Biochemist: The target is the antibiotic biosynthesis monooxygenase from Luteitalea pratensis.

Target sequence: MSEASVEVRVEWSVLPPQVDAVGGVLHALLSATRGEPGCRTCTLATDMGTLVTLRLREVWDSEDALRQHLRSPRFEALASLLESAITQPRVEFVLPTGTRGFEYARGVRDAIEGTR

Starting minibinder: MLSEEEVRRRIREIAREAGGDKEKAARDLLEFIRENPENFEEYEFEGFLDSIDSPAGLALARALYYLLLAQ

In silico complex, binder last:
């Protein structure tokens, strides 16, 4: 069936001494994420400066595929990595209905928990 | 250097012993990495291993814990 692809965009900064370890975990995380059903692309860009800025972009075949990813341990791992950020991470979900912030992911995960 | 199978076994043991306490799991994982640095060279943890109790080190260890258990 024809469905619009959706995107995840994440940007955060880390201190230079952290970059190798964060990068290593990210490499493994991206590899695992690329193996998920519906993951079309998963890429990382790095800007070196006083702080190291990391930009992650994911493209998913459908919003349903993205929502399954948001419930996975791989998204939990990403969320944990973002707790190491020096600055407030920017997290955007580019959906057919518009761009949403991190609250979108909380809503998806809480809907499962909301039955209690 | 431990085999990949042994590493997975030890990580599962760390998870079991932590009993859902994610902070304990993260600290135990960091200690395991410190004891076996060659098994984790691709992650390049040198900067974090000197600061095992740092918030950044714990956040990274927690991320790695979820990733390795999700195998």
């Amino acid at each position: 069936m024809s469905e619009a692809s959706v995107e995840v965009r994440v940007e955060w900064s880390v201190l230079p001494p952290q970059v190798d370890a964060v990068g290593g975990v990210l490499h493994a995380l991206l590899s695992a994420t690329r193996g998920e059903p519906g993951c079309r692309t998963c890429t990382l860009a790095t800007d070196m400066g006083t702080l190291v800025t990391l930009r992650l972009r994911e493209v998913w075949d459908s919003e349903d595929a993205l929502r399954q990813h948001l419930r996975s341990p791989r998204f939990e791992a990403l969320a944990s990595l973002l707790e190491s950020a020096i600055t407030q991470p920017r997290v955007e979900f580019v959906l057919p209905t518009g761009t949403r912030g991190f609250e979108y992911a909380r809503g998806v995960r809480d809907a499962i928990e909301g039955t209690r | 250097m431990l085999s990949e199978e042994e590493v997975r076994r030890r990580i599962r043991e760390i998870a079991r012993e932590a009993g859902g306490d994610k902070e304990k799991a993260a600290r135990d994982l960091l200690e395991f990495i410190r004891e076996n640095p060659e098994n984790f060279e691709e992650y390049e943890f040198e900067g974090f291993l000197d600061s095992i109790d740092s918030p950044a080190g714990l956040a990274l260890a927690r991320a790695l814990y979820y990733l390795l258990l999700a195998q």

Structural biologist: Every structure and outcome here is a computed prediction, and none comes from an experiment.

Biochemist: What does R62Y do, in the binder's fifth helix?

Structural biologist: It ranks lower than the parent, our best design so far, which for now is the starting sequence. A long, positive side chain becomes a neutral aromatic one. Neither version has a reliable placement on the target, so contacts cannot explain the difference.

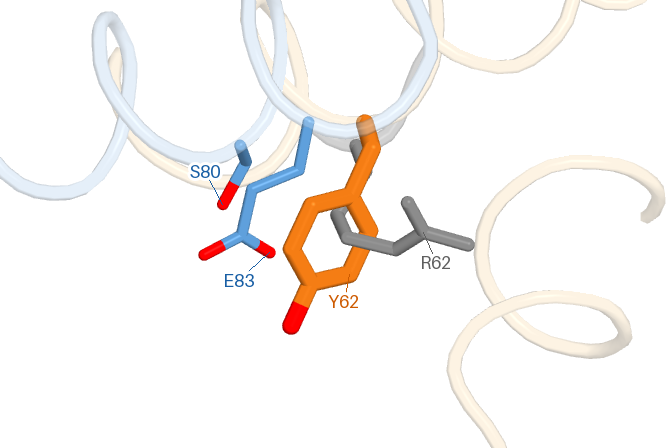
R62Y near target Ser80 and Glu83, with the old side chain in gray, the new one in orange and target residues in blue. The close-ups each come from a single predicted structure, whose polar contacts are dashed; only those that persist from model to model count as bonds in the text.

Biochemist: And Y43Q, in the third helix?

Structural biologist: That is predicted to be harmful. Glutamine can form hydrogen bonds but lacks tyrosine's broad ring. The binder's position stays uncertain, and we keep Tyr43.

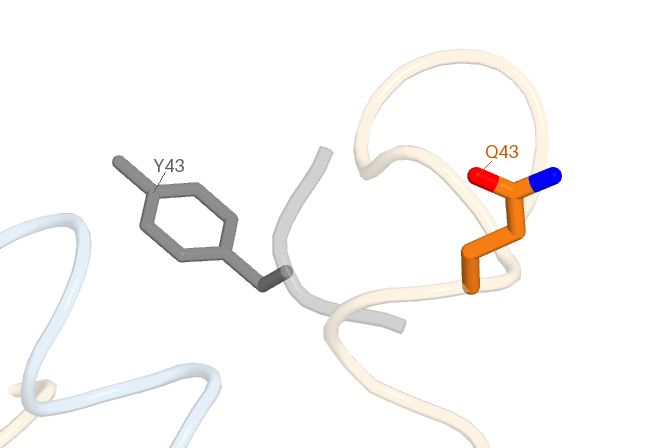
Y43Q with the old binder laid onto the new pose and no target residue close enough to draw.

Biochemist: How does K22F fare in the second helix?

Structural biologist: It is expected to hurt. Phenylalanine offers a hydrophobic face in place of lysine's positive charge, but without a dependable pose I cannot say which property matters.

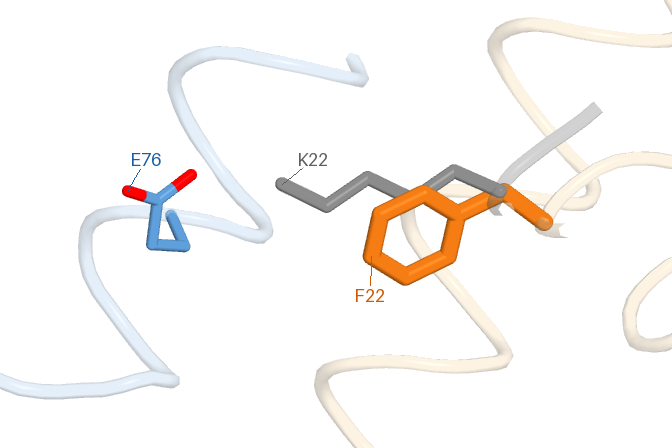
K22F shown with target Glu76.

Biochemist: What about A63M, in the fifth helix?

Structural biologist: The variant ranks lower. Methionine suits a helix and reaches much farther than alanine, yet the prediction still does not settle on a binding site.

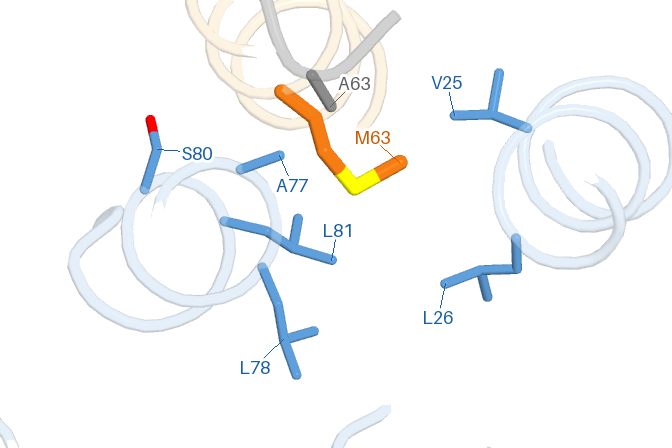
A63M with target Val25, Ala77, Ser80 and Leu81.

Biochemist: And a ring at that position, A63Y?

Structural biologist: That is predicted to be deleterious. Tyrosine needs much more room than a methyl group, though the placement is too doubtful to identify any clash.

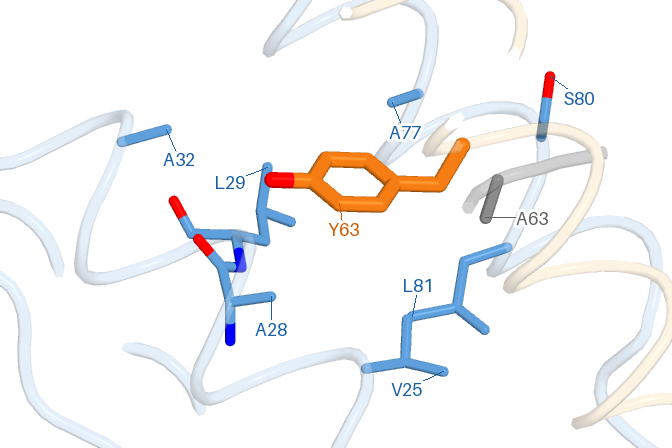
A63Y with target Val25, Leu29, Ala77 and Leu81.

Biochemist: What happens with A63W?

Structural biologist: Tryptophan is expected to hurt as well. It is the largest side chain available, and all that added surface yields no trustworthy interface.

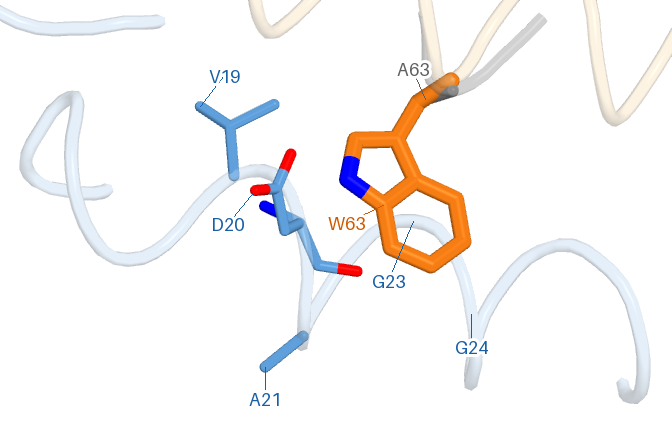
A63W with target Asp20, Ala21 and Gly24, the old binder laid onto the new pose.

Biochemist: How about Y43A?

Structural biologist: It ranks below the parent, and the pose remains unresolved. Since alanine and glutamine both lose to tyrosine, the ring may be useful, either within the binder or against the target.

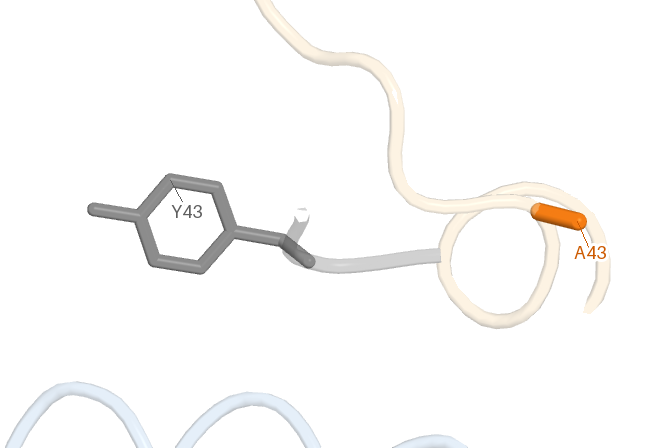
Y43A with the old binder laid onto the new pose and no target residue within drawing range.

Biochemist: What does A63I give?

Structural biologist: It is predicted to be harmful, again with no firm placement. Flexible, aromatic and branched replacements have all fallen behind alanine, which suggests this position prefers something small. The starting sequence remains the parent.

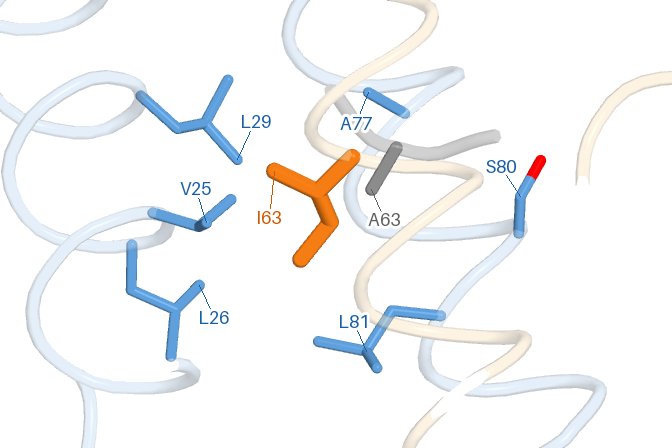
A63I with target Val25, Leu29, Ala77 and Leu81.

Biochemist: What about F48Y, in the fourth helix?

Structural biologist: The modelled interface improves, and this variant becomes the parent. With Phe48 the binder has no reliable pose, whereas now it settles against a helical face of the target, with Tyr48 resting on the target's Gln18 and Ala21. The only addition is a hydroxyl. I infer that a ring with a polar tip suits this spot, covering the small alanine while staying compatible with the glutamine's amide.

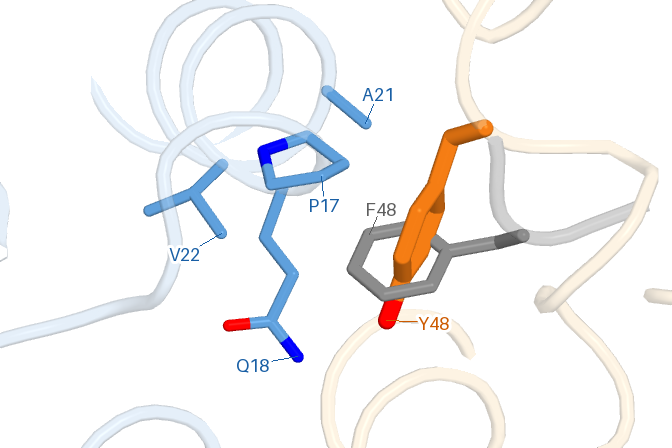
F48Y with target Pro17, Gln18, Ala21 and Val22.

Biochemist: With Tyr48 in place, what does E42I do in the third helix?

Structural biologist: It ranks far lower. The parent's Glu42 only grazes the target's Gly24, yet with isoleucine the pose becomes unreliable. So faint a contact does not explain the loss. Isoleucine might disturb the binder's own helix or sit poorly in an exposed position.

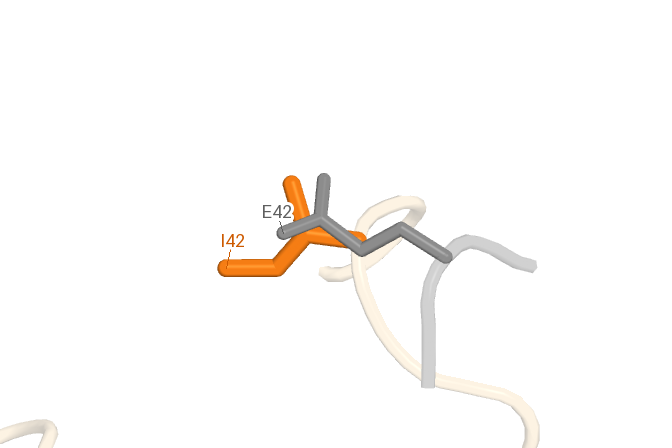
E42I, with no target residue near enough to be drawn.

Biochemist: And L67Q, in the fifth helix?

Structural biologist: The modelled interface deteriorates sharply. Leu67 lies against the target's Ala28, Leu29 and Ala77, and with glutamine the binder loses its defined position. Those target side chains are all nonpolar, so a buried amide would probably give up its hydrogen bonds to water and get little back.

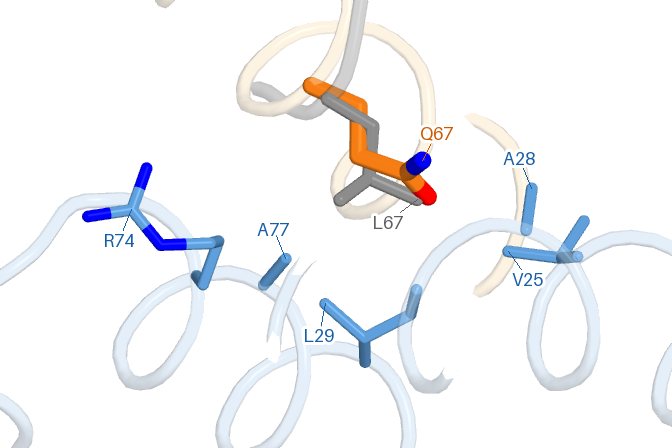
L67Q with target Ala28, Leu29 and Ala77.

Biochemist: What is the result for E44L, in the loop between the third and fourth helices?

Structural biologist: It is expected to hurt. Glu44 touches the target's Asp20, bringing negative charges together. Leucine removes that repulsion, but the pose is no longer dependable. Apparently removing the charge is not enough, perhaps because a bulky hydrophobic group is also a poor neighbor for aspartate.

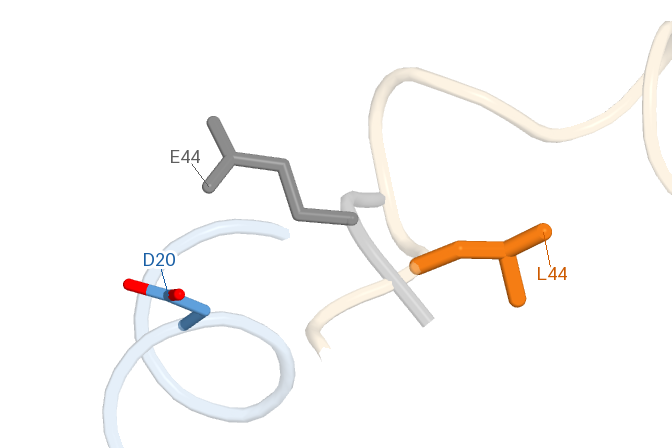
E44L with target Asp20, the variant laid onto the earlier design's pose.

Biochemist: How does Y43V do in this parent?

Structural biologist: It is predicted to be strongly deleterious. Tyr43 covers the target's Val25 and Ala28, and valine leaves the binder without a clear placement. Valine is hydrophobic but short, so it may fail to span the distance that the ring does.

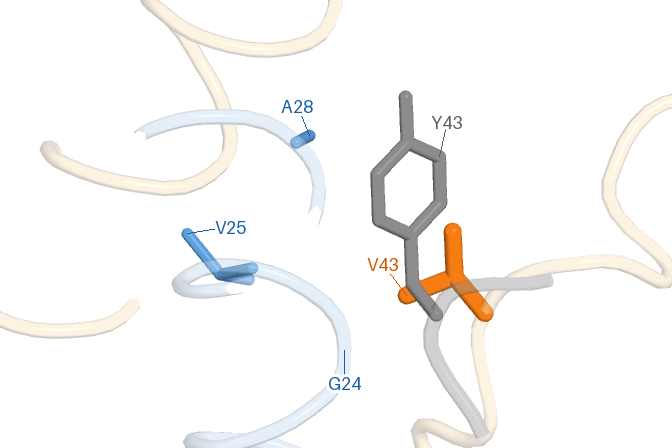
Y43V with target Gly24, Val25 and Ala28, the variant laid onto the earlier design's pose.

Biochemist: And Y43K?

Structural biologist: That ranks far lower too, and the pose is again in doubt. Lysine has length, but it offers a thin chain and a charge to the target's nonpolar Val25 and Ala28. Glutamine, alanine, valine and lysine all lack a broad, flat face, which is plausibly what this position needs.

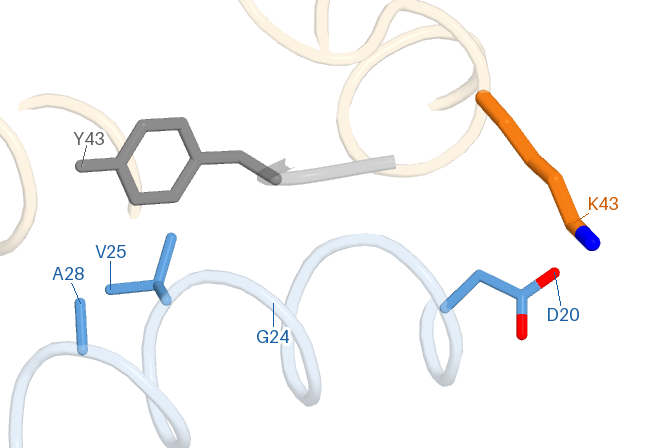
Y43K with target Asp20, Gly24, Val25 and Ala28, the variant laid onto the earlier design's pose.

Biochemist: What about A63V?

Structural biologist: It is expected to hurt badly. Ala63 nestles against the target's Ala77, Ser80 and Leu81, and no convincing pose survives the change. Even valine's extra methyl groups may hold the helices apart, and its branching is less favorable in a helix. A tight space would also fit the earlier losses with larger residues here.

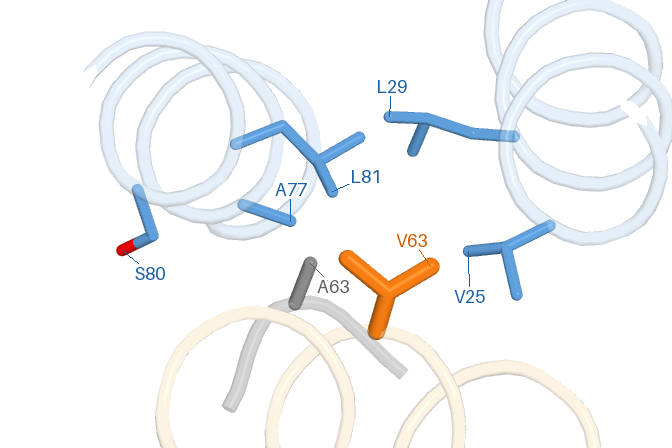
A63V with target Val25, Ala77, Ser80 and Leu81.

Biochemist: What does Y66L do, one turn along that helix?

Structural biologist: The modelled interface improves greatly, so we carry Leu66 forward alongside Tyr48. Leucine touches the same target residues as tyrosine did, Glu76 and Ala77, and the gains appear elsewhere. The binder's Lys22 forms a salt bridge with target Glu76, its Ala59 makes a backbone hydrogen bond to target Ser80, and its Leu60 meets target Leu81. My inference is that the smaller side chain lets the helix seat more closely and leaves Glu76 accessible to the lysine.

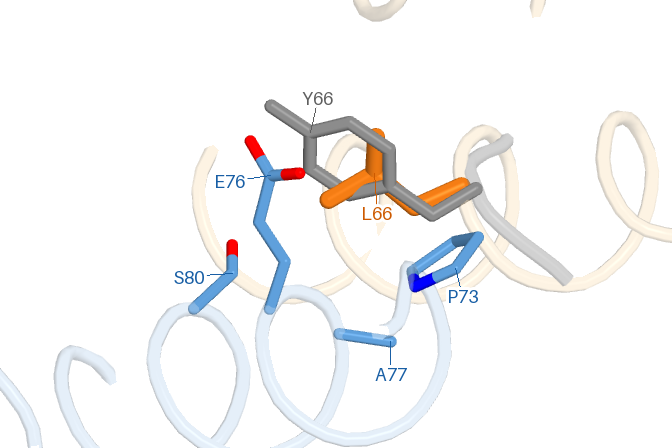
Y66L with target Pro73, Glu76, Ala77 and Ser80.

Biochemist: How does A63M fare with Tyr48 and Leu66 both present?

Structural biologist: It is predicted to be very harmful. In this parent, Ala63 contacts the target's Ala77, Ser80 and Leu81 and also has a backbone hydrogen bond to Ser80. With methionine, the placement becomes uncertain. A backbone bond requires a close approach, which probably leaves no room for even a flexible long side chain.

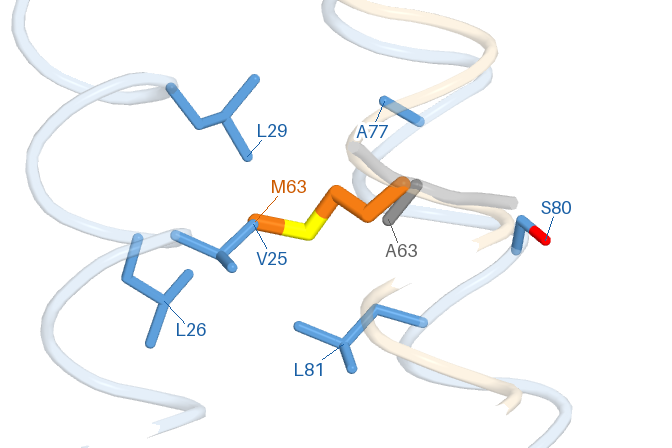
A63M with target Val25, Leu29, Ala77, Ser80 and Leu81.

Biochemist: And E44G, back in the loop?

Structural biologist: It ranks higher, and we keep it. Glu44 presses against the like-charged Asp20 of the target, whereas Gly44 only brushes Asp20 and Ala21. Leucine also removed the charge and did worse in the earlier parent, so the benefit probably involves glycine's lack of bulk, or its freedom to bend the loop, in addition to any relief from repulsion.

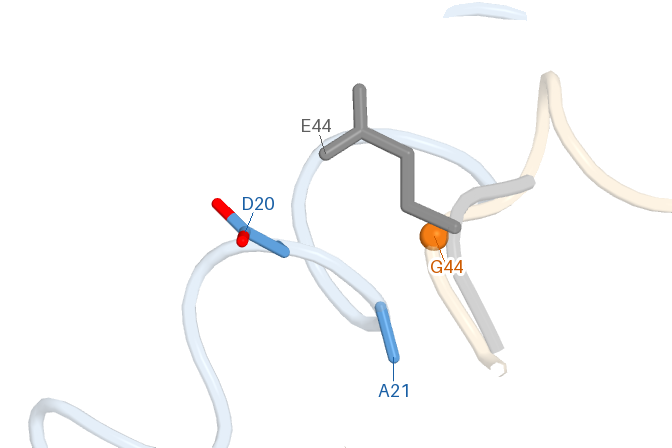
E44G with target Asp20 and Ala21.

Biochemist: Which design is best overall?

Structural biologist: The one combining F48Y, Y66L and E44G. It ranks far higher than the starting design and has a confidently predicted interface, although whether it really binds is unknown.

Final sequence: MLSEEEVRRRIREIAREAGGDKEKAARDLLEFIRENPENFEEYGFEGYLDSIDSPAGLALARALYLLLLAQ

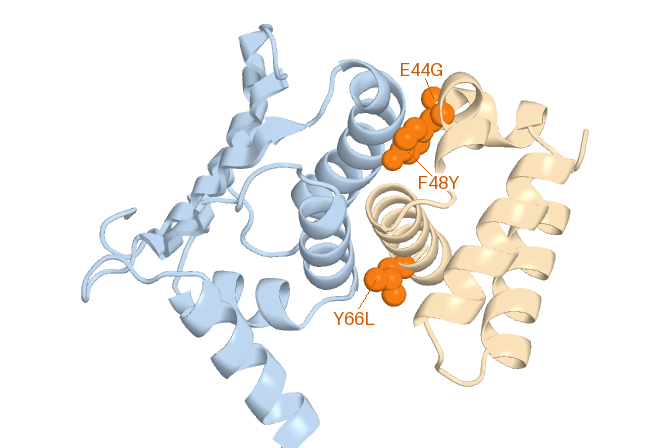
The whole final complex, with the target in pale blue, the binder in pale orange and the side chains that differ from the start as orange spheres.

Biochemist: So what does this target want from a binder?

Structural biologist: The predictions favor a close-fitting hydrophobic center with polar partners around it. The binder's fifth helix supplies much of that center. Leu60 contacts the target's Ala21, Val22, Val25 and Leu81, Leu64 also meets Val25, and Leu67 covers Ala28 and Leu29. The binder's aromatic Tyr43 and Phe45 close in on the same Val25.

Where the helices come close, small residues are favored, above all binder Ala63 against the target's Ala77, Ser80 and Leu81. Binder Ala56 and Ala59 lie against target Ser84, and binder Ala70 against target Pro73. At position 66, beside the target's Glu76 and Ala77, leucine is preferred to tyrosine.

Around the edge, the binder's Tyr48 hydrogen bonds to target Gln18 and its Lys22 pairs with target Glu76. Its Arg62 forms a salt bridge with target Glu83 and a hydrogen bond to Ser80. Positions 45, 56, 59, 60, 64 and 70 are never varied, so their roles rest on modelled contacts alone.

As for what to avoid in the binder, the predictions argue against enlarging Ala63, losing the ring at 43, putting a polar amide at 67, or replacing Glu42 with isoleucine. At position 44, next to the target's Asp20, they favor glycine over either an acidic or a bulky hydrophobic side chain.